The target is a class I SAM-dependent methyltransferase from Enterobacterales, or possibly one domain of it. Its site combines a helix, a set of strands and nearby loops, including the chain's C-terminal tail. Our binder is a helical miniprotein of 76 residues.

Target sequence: MDNAAFKAVINLYERHAQAFAALRPVSLTERPWLDRFIRYLPAGGHVLDIGCGTGSPVAEYLLGQGFRVTGIDSSPSMIALCRDKFPQASWKVADMRQLDLGKTFDGILAWDSFFHLCQSDQRDMFALFSAHARPGTVLMFNTGPEAGEAFGQFQGETLAHASLSPEEYASLMQDYDFQIVRHSAEDKACNGRTLWLAVKSVPGQPD

Starting binder: MSLKEEVKKALEKVEEYVKKLEKSNDKEVVREFARFLATEFQPVIRKLKKAGDKKAEILKKIRQAMFDFVEDKIQQ

A model of the two together, with the target as the first chain:
């Protein structure tokens, strides 16, 4: 698998962090699904926001709802913006593909970030989701509706997207003891996003 | 506790949550039910599957129906 375009996405967002920050809309179209995600969290729970960007609007909403947030992003410029705007939360420059924070969370969110990984990296992420989860942890992420690659533009540069099939995502989640609560392909209430919501169960025992 | 008793207890717990949620849309009860389904109900299914007991497939269908029920309550 040639993932050169996918590797370039990290640098693309770093080069254009200010433009991205200026273009983020005020309205939160994701709110109905974020509200669903929140319903699975304990009061004041701790959320890991993977690919947090500028922290707005998603992490900002979670903080406003009383949750603790740790956000990671590979762009130092995005993280600098987060620290400036939301100093009450935890922000770290990190590559999601190598994530090792040494702790588990009540919720894990990879919103508008996961699909920038090539297919092989996406497969590898489920072990990392699991390593940062405990029984009861809720996981939410969005993908494309079917297996494949798509290429868009941002600031005149190619922006890569990839997806596995719904069946493969389900199989990966099962392998890591994530019980799928809801999957919605091309959800009209969420601007056509394809969404996965799951809850971590007790790991299977071999004996 | 025997696996038969674990199955009975798990199903009684499902009925208890369903009765609570028929009367309210309490966030904490919704969260507790979802957590129960993932962390307490699922292990019973695994034990049935390991024992070769065909009730495993029945309980899997019940679990999915209950996640659907939880989602319907969240929509309210």
């Amino acid at each position: 698998m040639d993932n050169a375009a996918f590797k370039a996405v990290i640098n693309l967002y770093e080069r254009h962090a200010q433009a991205f920050a200026a273009l983020r809309p005020v309205s939160l179209t994701e709110r109905p699904w974020l509200d669903r995600f929140i319903r699975y969290l304990p009061a004041g729970g701790h959320v890991l926001d993977i690919g947090c960007g500028t922290g707005s609007p998603v992490a900002e909403y979670l903080l406003g709802q009383g949750f603790r947030v740790t956000g990671i992003d590979s762009s130092p410029s995005m993280i600098a913006l987060c620290r400036d705007k939301f100093p009450q939360a935890s922000w770290k420059v990190a590559d999601m593909r190598q994530l090792d924070l040494g702790k588990t969370f009540d919720g894990i969110l990879a919103w508008d970030s996961f699909f920038h990984l090539c297919q092989s990296d996406q497969r590898d992420m489920f072990a990392l989701f699991s390593a940062h989860a405990r029984p009861g942890t809720v996981l939410m992420f969005n993908t494309g509706p079917e297996a494949g690659e798509a290429f868009g533009q941002f600031q005149g540069e190619t922006l890569a997207h990839a997806s596995l099939s719904p069946e493969e995502y389900a199989s990966l989640m099962q392998d890591y003891d994530f019980q799928i609560v809801r999957h919605s392909a091309e959800d009209k209430a969420c601007n056509g996003r394809t969404l996965w919501l799951a809850v971590k169960s007790v790991p299977g025992q071999p004996d | 506790m025997s696996l038969k008793e674990e199955v009975k207890k798990a199903l009684e717990k499902v009925e208890e949550y369903v009765k609570k949620l028929e009367k309210s849309n309490d966030k904490e009860v919704v969260r507790e039910f979802a957590r129960f389904l993932a962390t307490e109900f699922q292990p019973v299914i695994r034990k049935l599957k390991k024992a070769g007991d065909k009730k495993a497939e029945i309980l899997k269908k019940i679990r999915q129906a209950m996640f659907d029920f939880v989602e319907d309550k969240i929509q309210q």

All structures and binding effects here are computational predictions rather than laboratory measurements. Each design is made from, and compared with, the best one so far, which we call the template. Mutations are always in the binder.

Problem. Classify the predicted effect of Asp26Ser with Arg35Met on affinity: enhancing, neutral or detrimental?

Solution. Enhancing. In a binder loop, Asp26 has no steady target contact, while Ser26 grazes the target's Arg39. On helix 2, Met35 gives up arginine's hydrogen bond to the backbone of target Pro135 but still rests against Gly136, and binder Thr39 gains contact with target Val202. An uncharged side chain may suit this spot, though we cannot divide the credit between the mutations. Both enter the template.

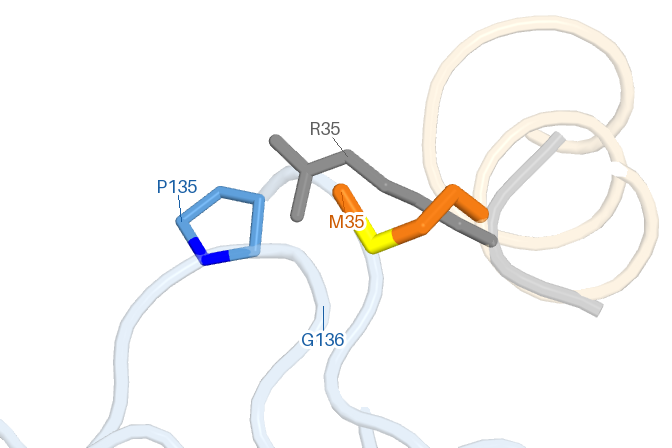
Arg35Met beside target Pro135 and Gly136, with the old side chain gray, the new one orange and target residues blue. In every panel, a dashed line is a polar contact in that particular model; the text follows the consensus of the predictions, so the two can differ.

Problem. Which is predicted to bind more tightly, the template or a design with Ser26Gly and Arg63Gly?

Solution. The template, by far. The model cannot place this design reliably. Ser26 makes only a glancing contact, whereas Arg63, on helix 3, hydrogen-bonds to target Gln179. Glycine cannot supply that side-chain bond and tends to loosen helices, but either mutation could be responsible.

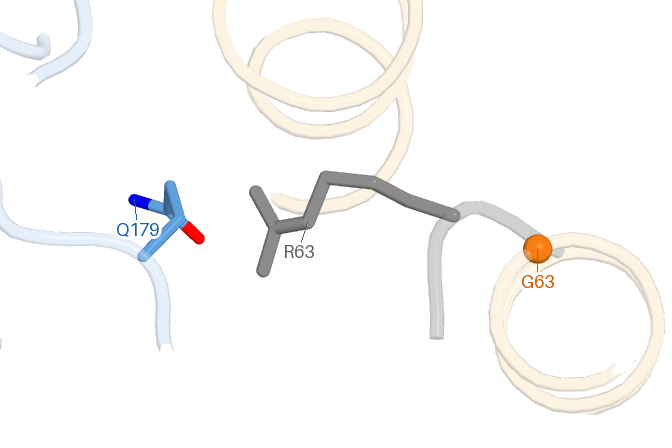
Arg63Gly and target Gln179.

Problem. With Arg31Lys and Glu71Lys, would the binder be expected to hold on more firmly?

Solution. No, much less firmly, and no dependable pose emerges. In the template, Arg31 of helix 2 lies against target Tyr40, Leu41 and Pro42. Glu71 of helix 3 forms a salt bridge with target Arg36, hydrogen-bonds to Tyr40 and touches Val181 and Arg182. Reversing its charge between two arginines is the likelier trouble, although this pair does not isolate it.

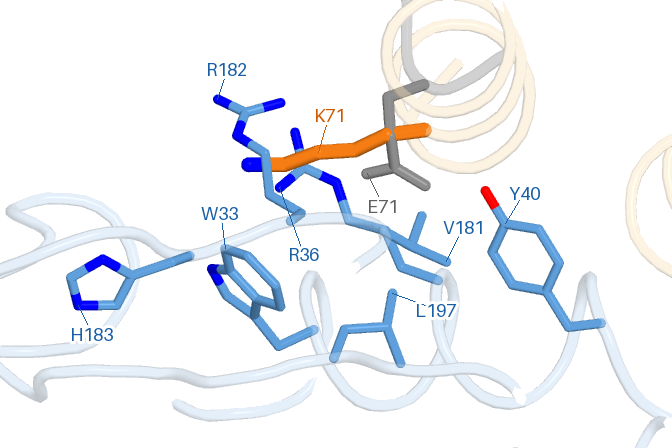
Glu71Lys, laid onto the template's pose, near target Arg36, Tyr40, Val181 and Arg182.

Problem. Are Met35Gln and Arg63Ser together predicted to be enhancing, neutral or detrimental?

Solution. Strongly detrimental, leaving the binder's position uncertain. Glutamine puts a polar group where Met35 meets target Gly136, and serine is probably too short to reach target Gln179 as Arg63 does. Both designs lacking Arg63 fare badly, which is suggestive, but each carries a second mutation.

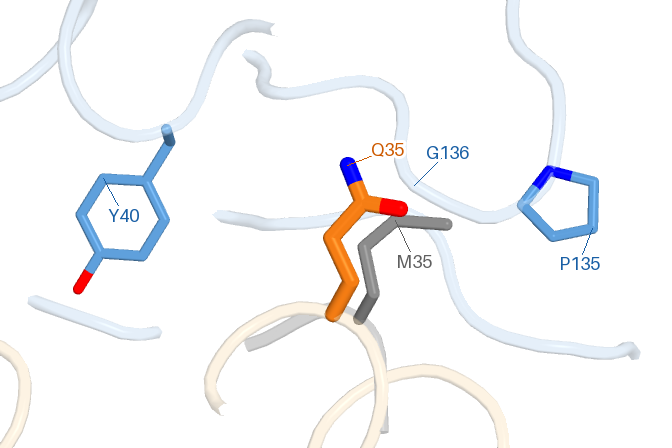
Met35Gln with target Tyr40, Pro135 and Gly136.

Problem. Compare Ala38Pro with the template: which has the tighter predicted binding?

Solution. The template, by a wide margin. Ala38 sits within helix 2, tucked against target Val199 and Ser201, and with proline there the model finds no convincing arrangement. Proline lacks the backbone NH that a helix needs, so it probably distorts a helix that carries much of the interface.

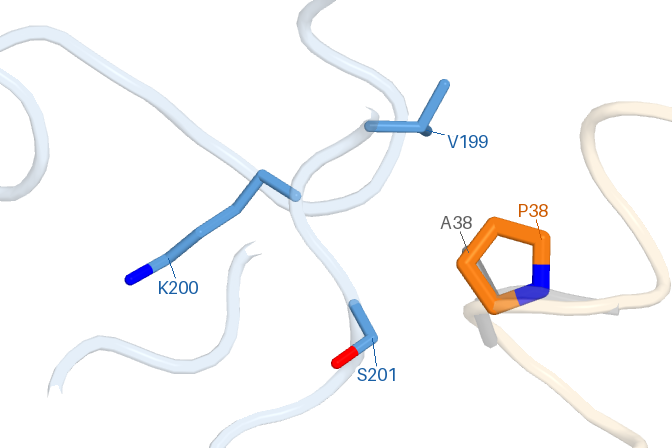
Ala38Pro beside target Val199, Lys200 and Ser201.

Problem. Would Gln42Met give a firmer modelled grip?

Solution. No, a weaker one. Both side chains reach from helix 2 to target Gln179 and Ser201, and binder Arg63 even adds packing against Gln179. The contacts do not explain the loss, though these polar neighbours may prefer an amide to methionine.

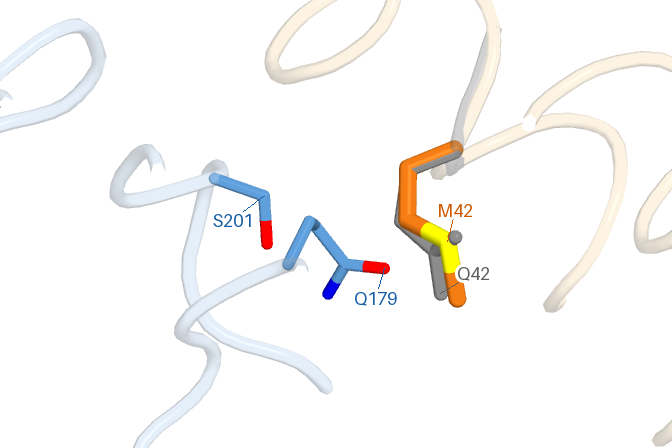
Gln42Met with target Gln179 and Ser201.

Problem. How should we classify the effect of Asn25Asp on predicted affinity?

Solution. Neutral. This loop residue hydrogen-bonds to target Arg39 through its backbone, which either amino acid can do. The added negative charge brings no evident benefit despite the nearby arginine, so the template keeps Asn25.

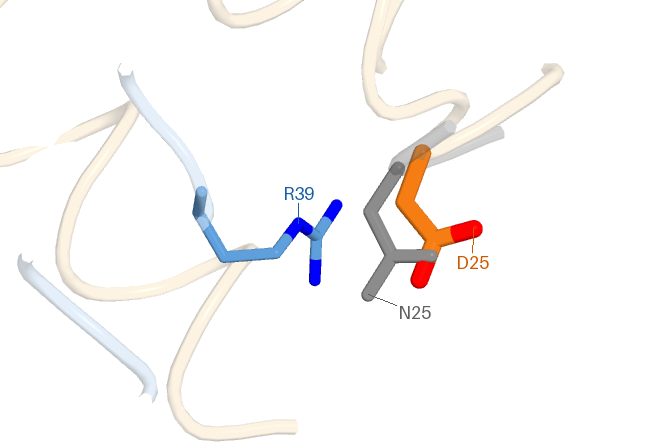
Asn25Asp and target Arg39.

Problem. Which should bind more tightly in the model, Glu71Gln or the template?

Solution. The template, by a long way, as the variant has no trustworthy pose. Glutamine keeps glutamate's size and can still hydrogen-bond, but it cannot form the salt bridge with target Arg36. We infer that the negative charge itself matters.

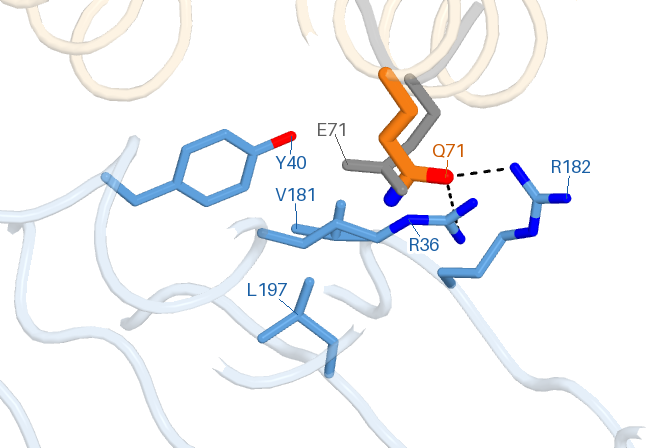
Glu71Gln among target Arg36, Tyr40, Val181 and Arg182.

Problem. If the binder carried Glu71Lys alone, would we predict a firmer hold?

Solution. No, a far weaker one, again without a reliable pose. Lysine replaces the attraction to target Arg36 with likely repulsion from both Arg36 and Arg182. This mutation is enough to account for the earlier result with Arg31Lys, whose own effect remains unknown.

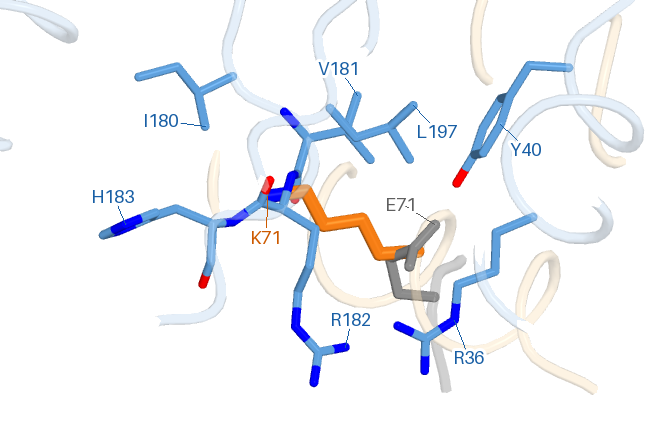
Glu71Lys, laid onto the template's pose, facing target Arg36, Tyr40 and Arg182.

Problem. Is the computed effect of Arg46Asn enhancing, neutral or detrimental?

Solution. Strongly enhancing. From helix 2, Arg46 makes a salt bridge with target Asp177, hydrogen-bonds to the Val202 backbone and touches Gly204. Asn46 trades those bonds for hydrogen bonds to the backbone of Pro203 and Gln205, and lies against Gly204 and Gln205. A short amide seems well matched to the exposed backbone of the tail.

The neighbours adjust too. Binder Gln42 leaves target Ser201, meets Val202 and gains a hydrogen bond to Gln179, while binder Arg63 loses its own bond to Gln179, so that bond appears dispensable here. Binder Val30 also picks up target Arg39. Asn46 joins the template.

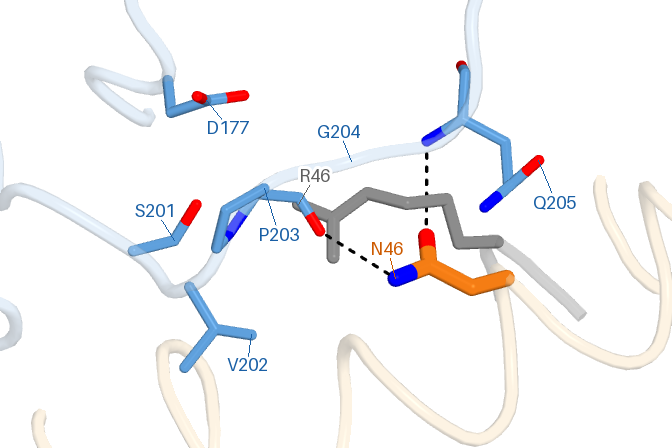
Arg46Asn with target Asp177 and the stretch from Ser201 to Gln205.

Problem. Set Ala38Glu with Lys49Gly against the template: which is the tighter predicted binder?

Solution. The template, by a large margin, with the variant's placement unresolved. Ala38 nestles against target Val199 and Ser201 and now shares a backbone hydrogen bond with Val202, so glutamate may crowd it. Further along helix 2, Lys49 bonds to the backbone of target Gln205 and forms a salt bridge with Asp207, and glycine has no side chain to reach them. Either change could do the damage.

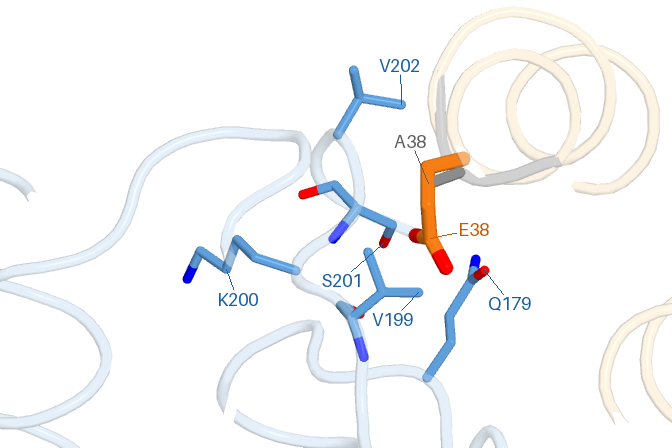
Ala38Glu, laid onto the template's pose, near target Val199, Ser201 and Val202.

Problem. Would the binder be expected to hold more firmly with Phe67Tyr?

Solution. Yes, more firmly. On helix 3, Phe67 lies against target Gln179, Val181 and Val199. Tyr67 keeps the first two contacts and adds a hydrogen bond to Gln179. That combination of ring and polar group apparently outweighs losing the Val199 contact and a salt bridge between binder Lys60 and target Asp207. Tyr67 is carried forward.

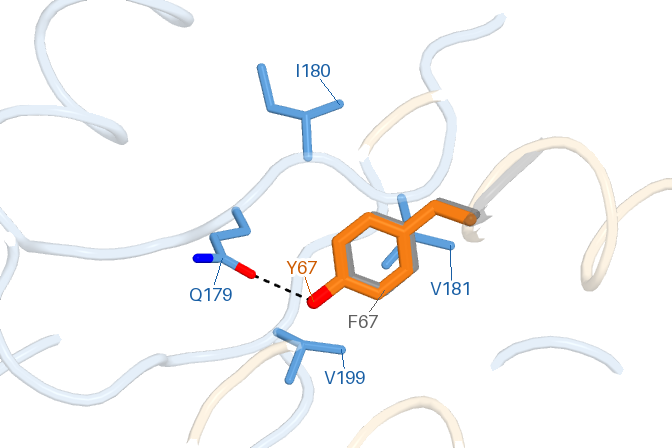
Phe67Tyr over target Gln179, Ile180, Val181 and Val199.

Problem. Classify Arg31Leu with Tyr67Asp by its predicted effect on affinity.

Solution. Severely detrimental, and the model settles on no clear pose. Leucine cannot reproduce the hydrogen bond that Arg31 now makes to the backbone of target Tyr40. Aspartate replaces the ring covering target Gln179 and Val181 with a short, charged group. Both are plausible causes, and we cannot separate them.

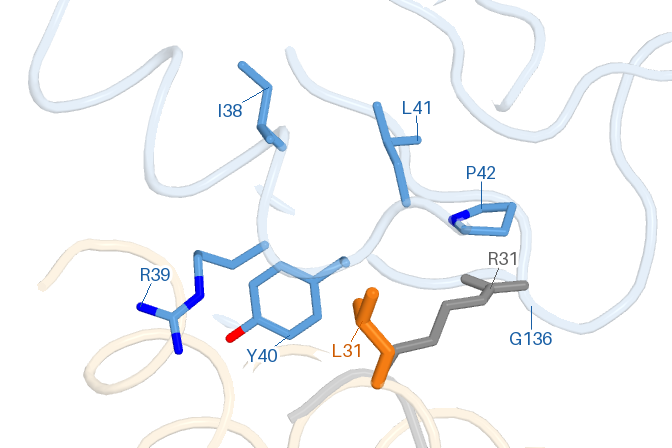
Arg31Leu, laid onto the template's pose, beside target Tyr40, Leu41 and Pro42.

Problem. Which does the model favor for tight binding, the template or Pro43Asn with Tyr67Arg?

Solution. The template. Pro43 of helix 2 rests on target Val202, which Asn43 only brushes. Arg67 still hydrogen-bonds to target Gln179 but loses the packing against it and Val181. Elsewhere, binder Thr39, Gln64 and Val70 lose contacts with target Pro135, Ile180 and Tyr40 respectively, although Glu71 gains a salt bridge with target Arg182. Thinner packing may explain the decline, but neither mutation can take the blame alone.

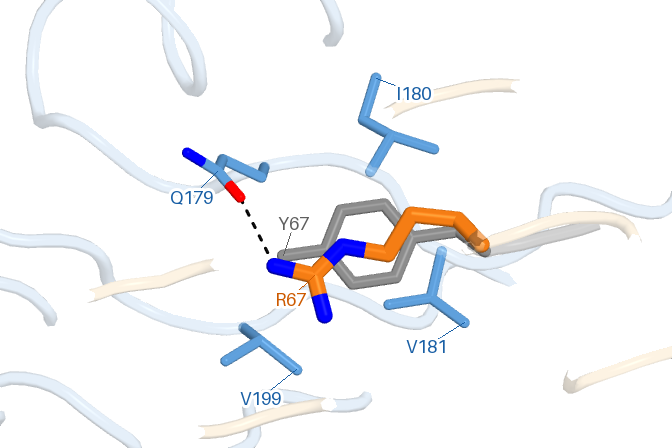
Tyr67Arg with target Gln179, Val181 and Val199.

Problem. Would Lys27Gln make the predicted hold any firmer?

Solution. No, about as firm as before. Near the start of helix 2, Lys27 touches target Ile38 and Arg39. Gln27 stays against Arg39 and hydrogen-bonds to the backbone of Ile38 and Leu41, while binder Gln75 loses touch with target Arg36. The new bonds bring no net gain, and Lys27 stays.

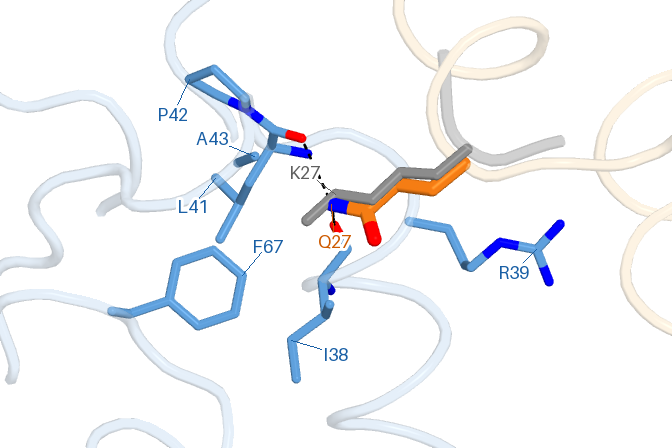
Lys27Gln near target Ile38, Arg39 and Leu41.

Problem. Is Lys9Ala enhancing, neutral or detrimental for computed affinity?

Solution. Neutral. Position 9 lies on helix 1, and neither side chain makes a steady contact with the target, which probably explains the indifference. The template is unchanged.

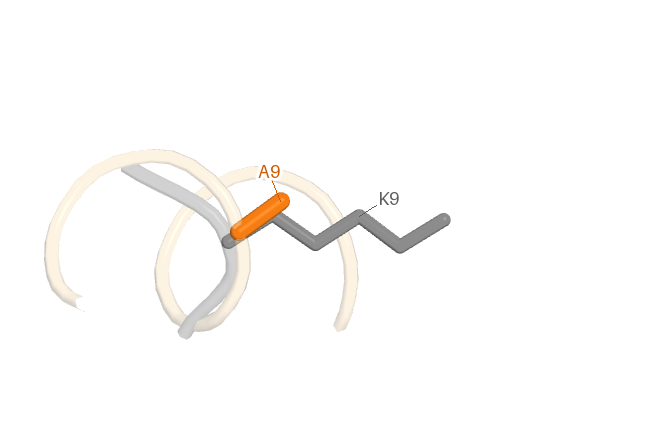
Lys9Ala, with no target residue close enough to be drawn.

The best design overall therefore carries Asp26Ser, Arg35Met, Arg46Asn and Phe67Tyr. It is predicted to bind far better than the starting binder, and its interface is modelled with confidence.

Final binder: MSLKEEVKKALEKVEEYVKKLEKSNSKEVVREFAMFLATEFQPVINKLKKAGDKKAEILKKIRQAMYDFVEDKIQQ

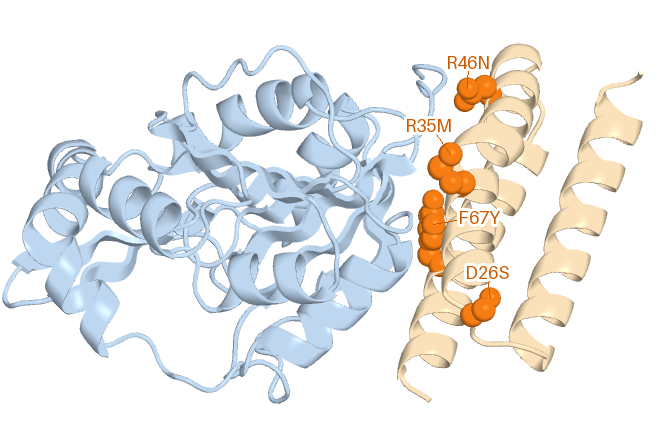
The final complex, with the target pale blue, the binder pale orange and the side chains that differ from the start as orange spheres.

What, then, does this target want from a binder? The predictions favor an interface built on helices 2 and 3, with a negative charge at binder position 71 facing target Arg36 and Arg182. They favor a short amide at 46 to bond with the backbone of the target's tail, tyrosine at 67 to cover target Val181 and bond to Gln179, and glutamine over methionine at 42. Position 38 appears to need a small, helix-friendly residue such as alanine.

The evidence is less direct for the binder's Ser26, Arg31, Met35, Pro43, Lys49 and Arg63, which are sensible to keep but are only ever changed in pairs. Positions 9, 25 and 27 tolerate the substitutions tried. The predictions argue most clearly against neutralizing or reversing the charge at 71 and against proline at 38. More tentatively, they discourage glutamate at 38, glycine at the contacting helical positions 49 and 63, and a charged side chain in place of the ring at 67.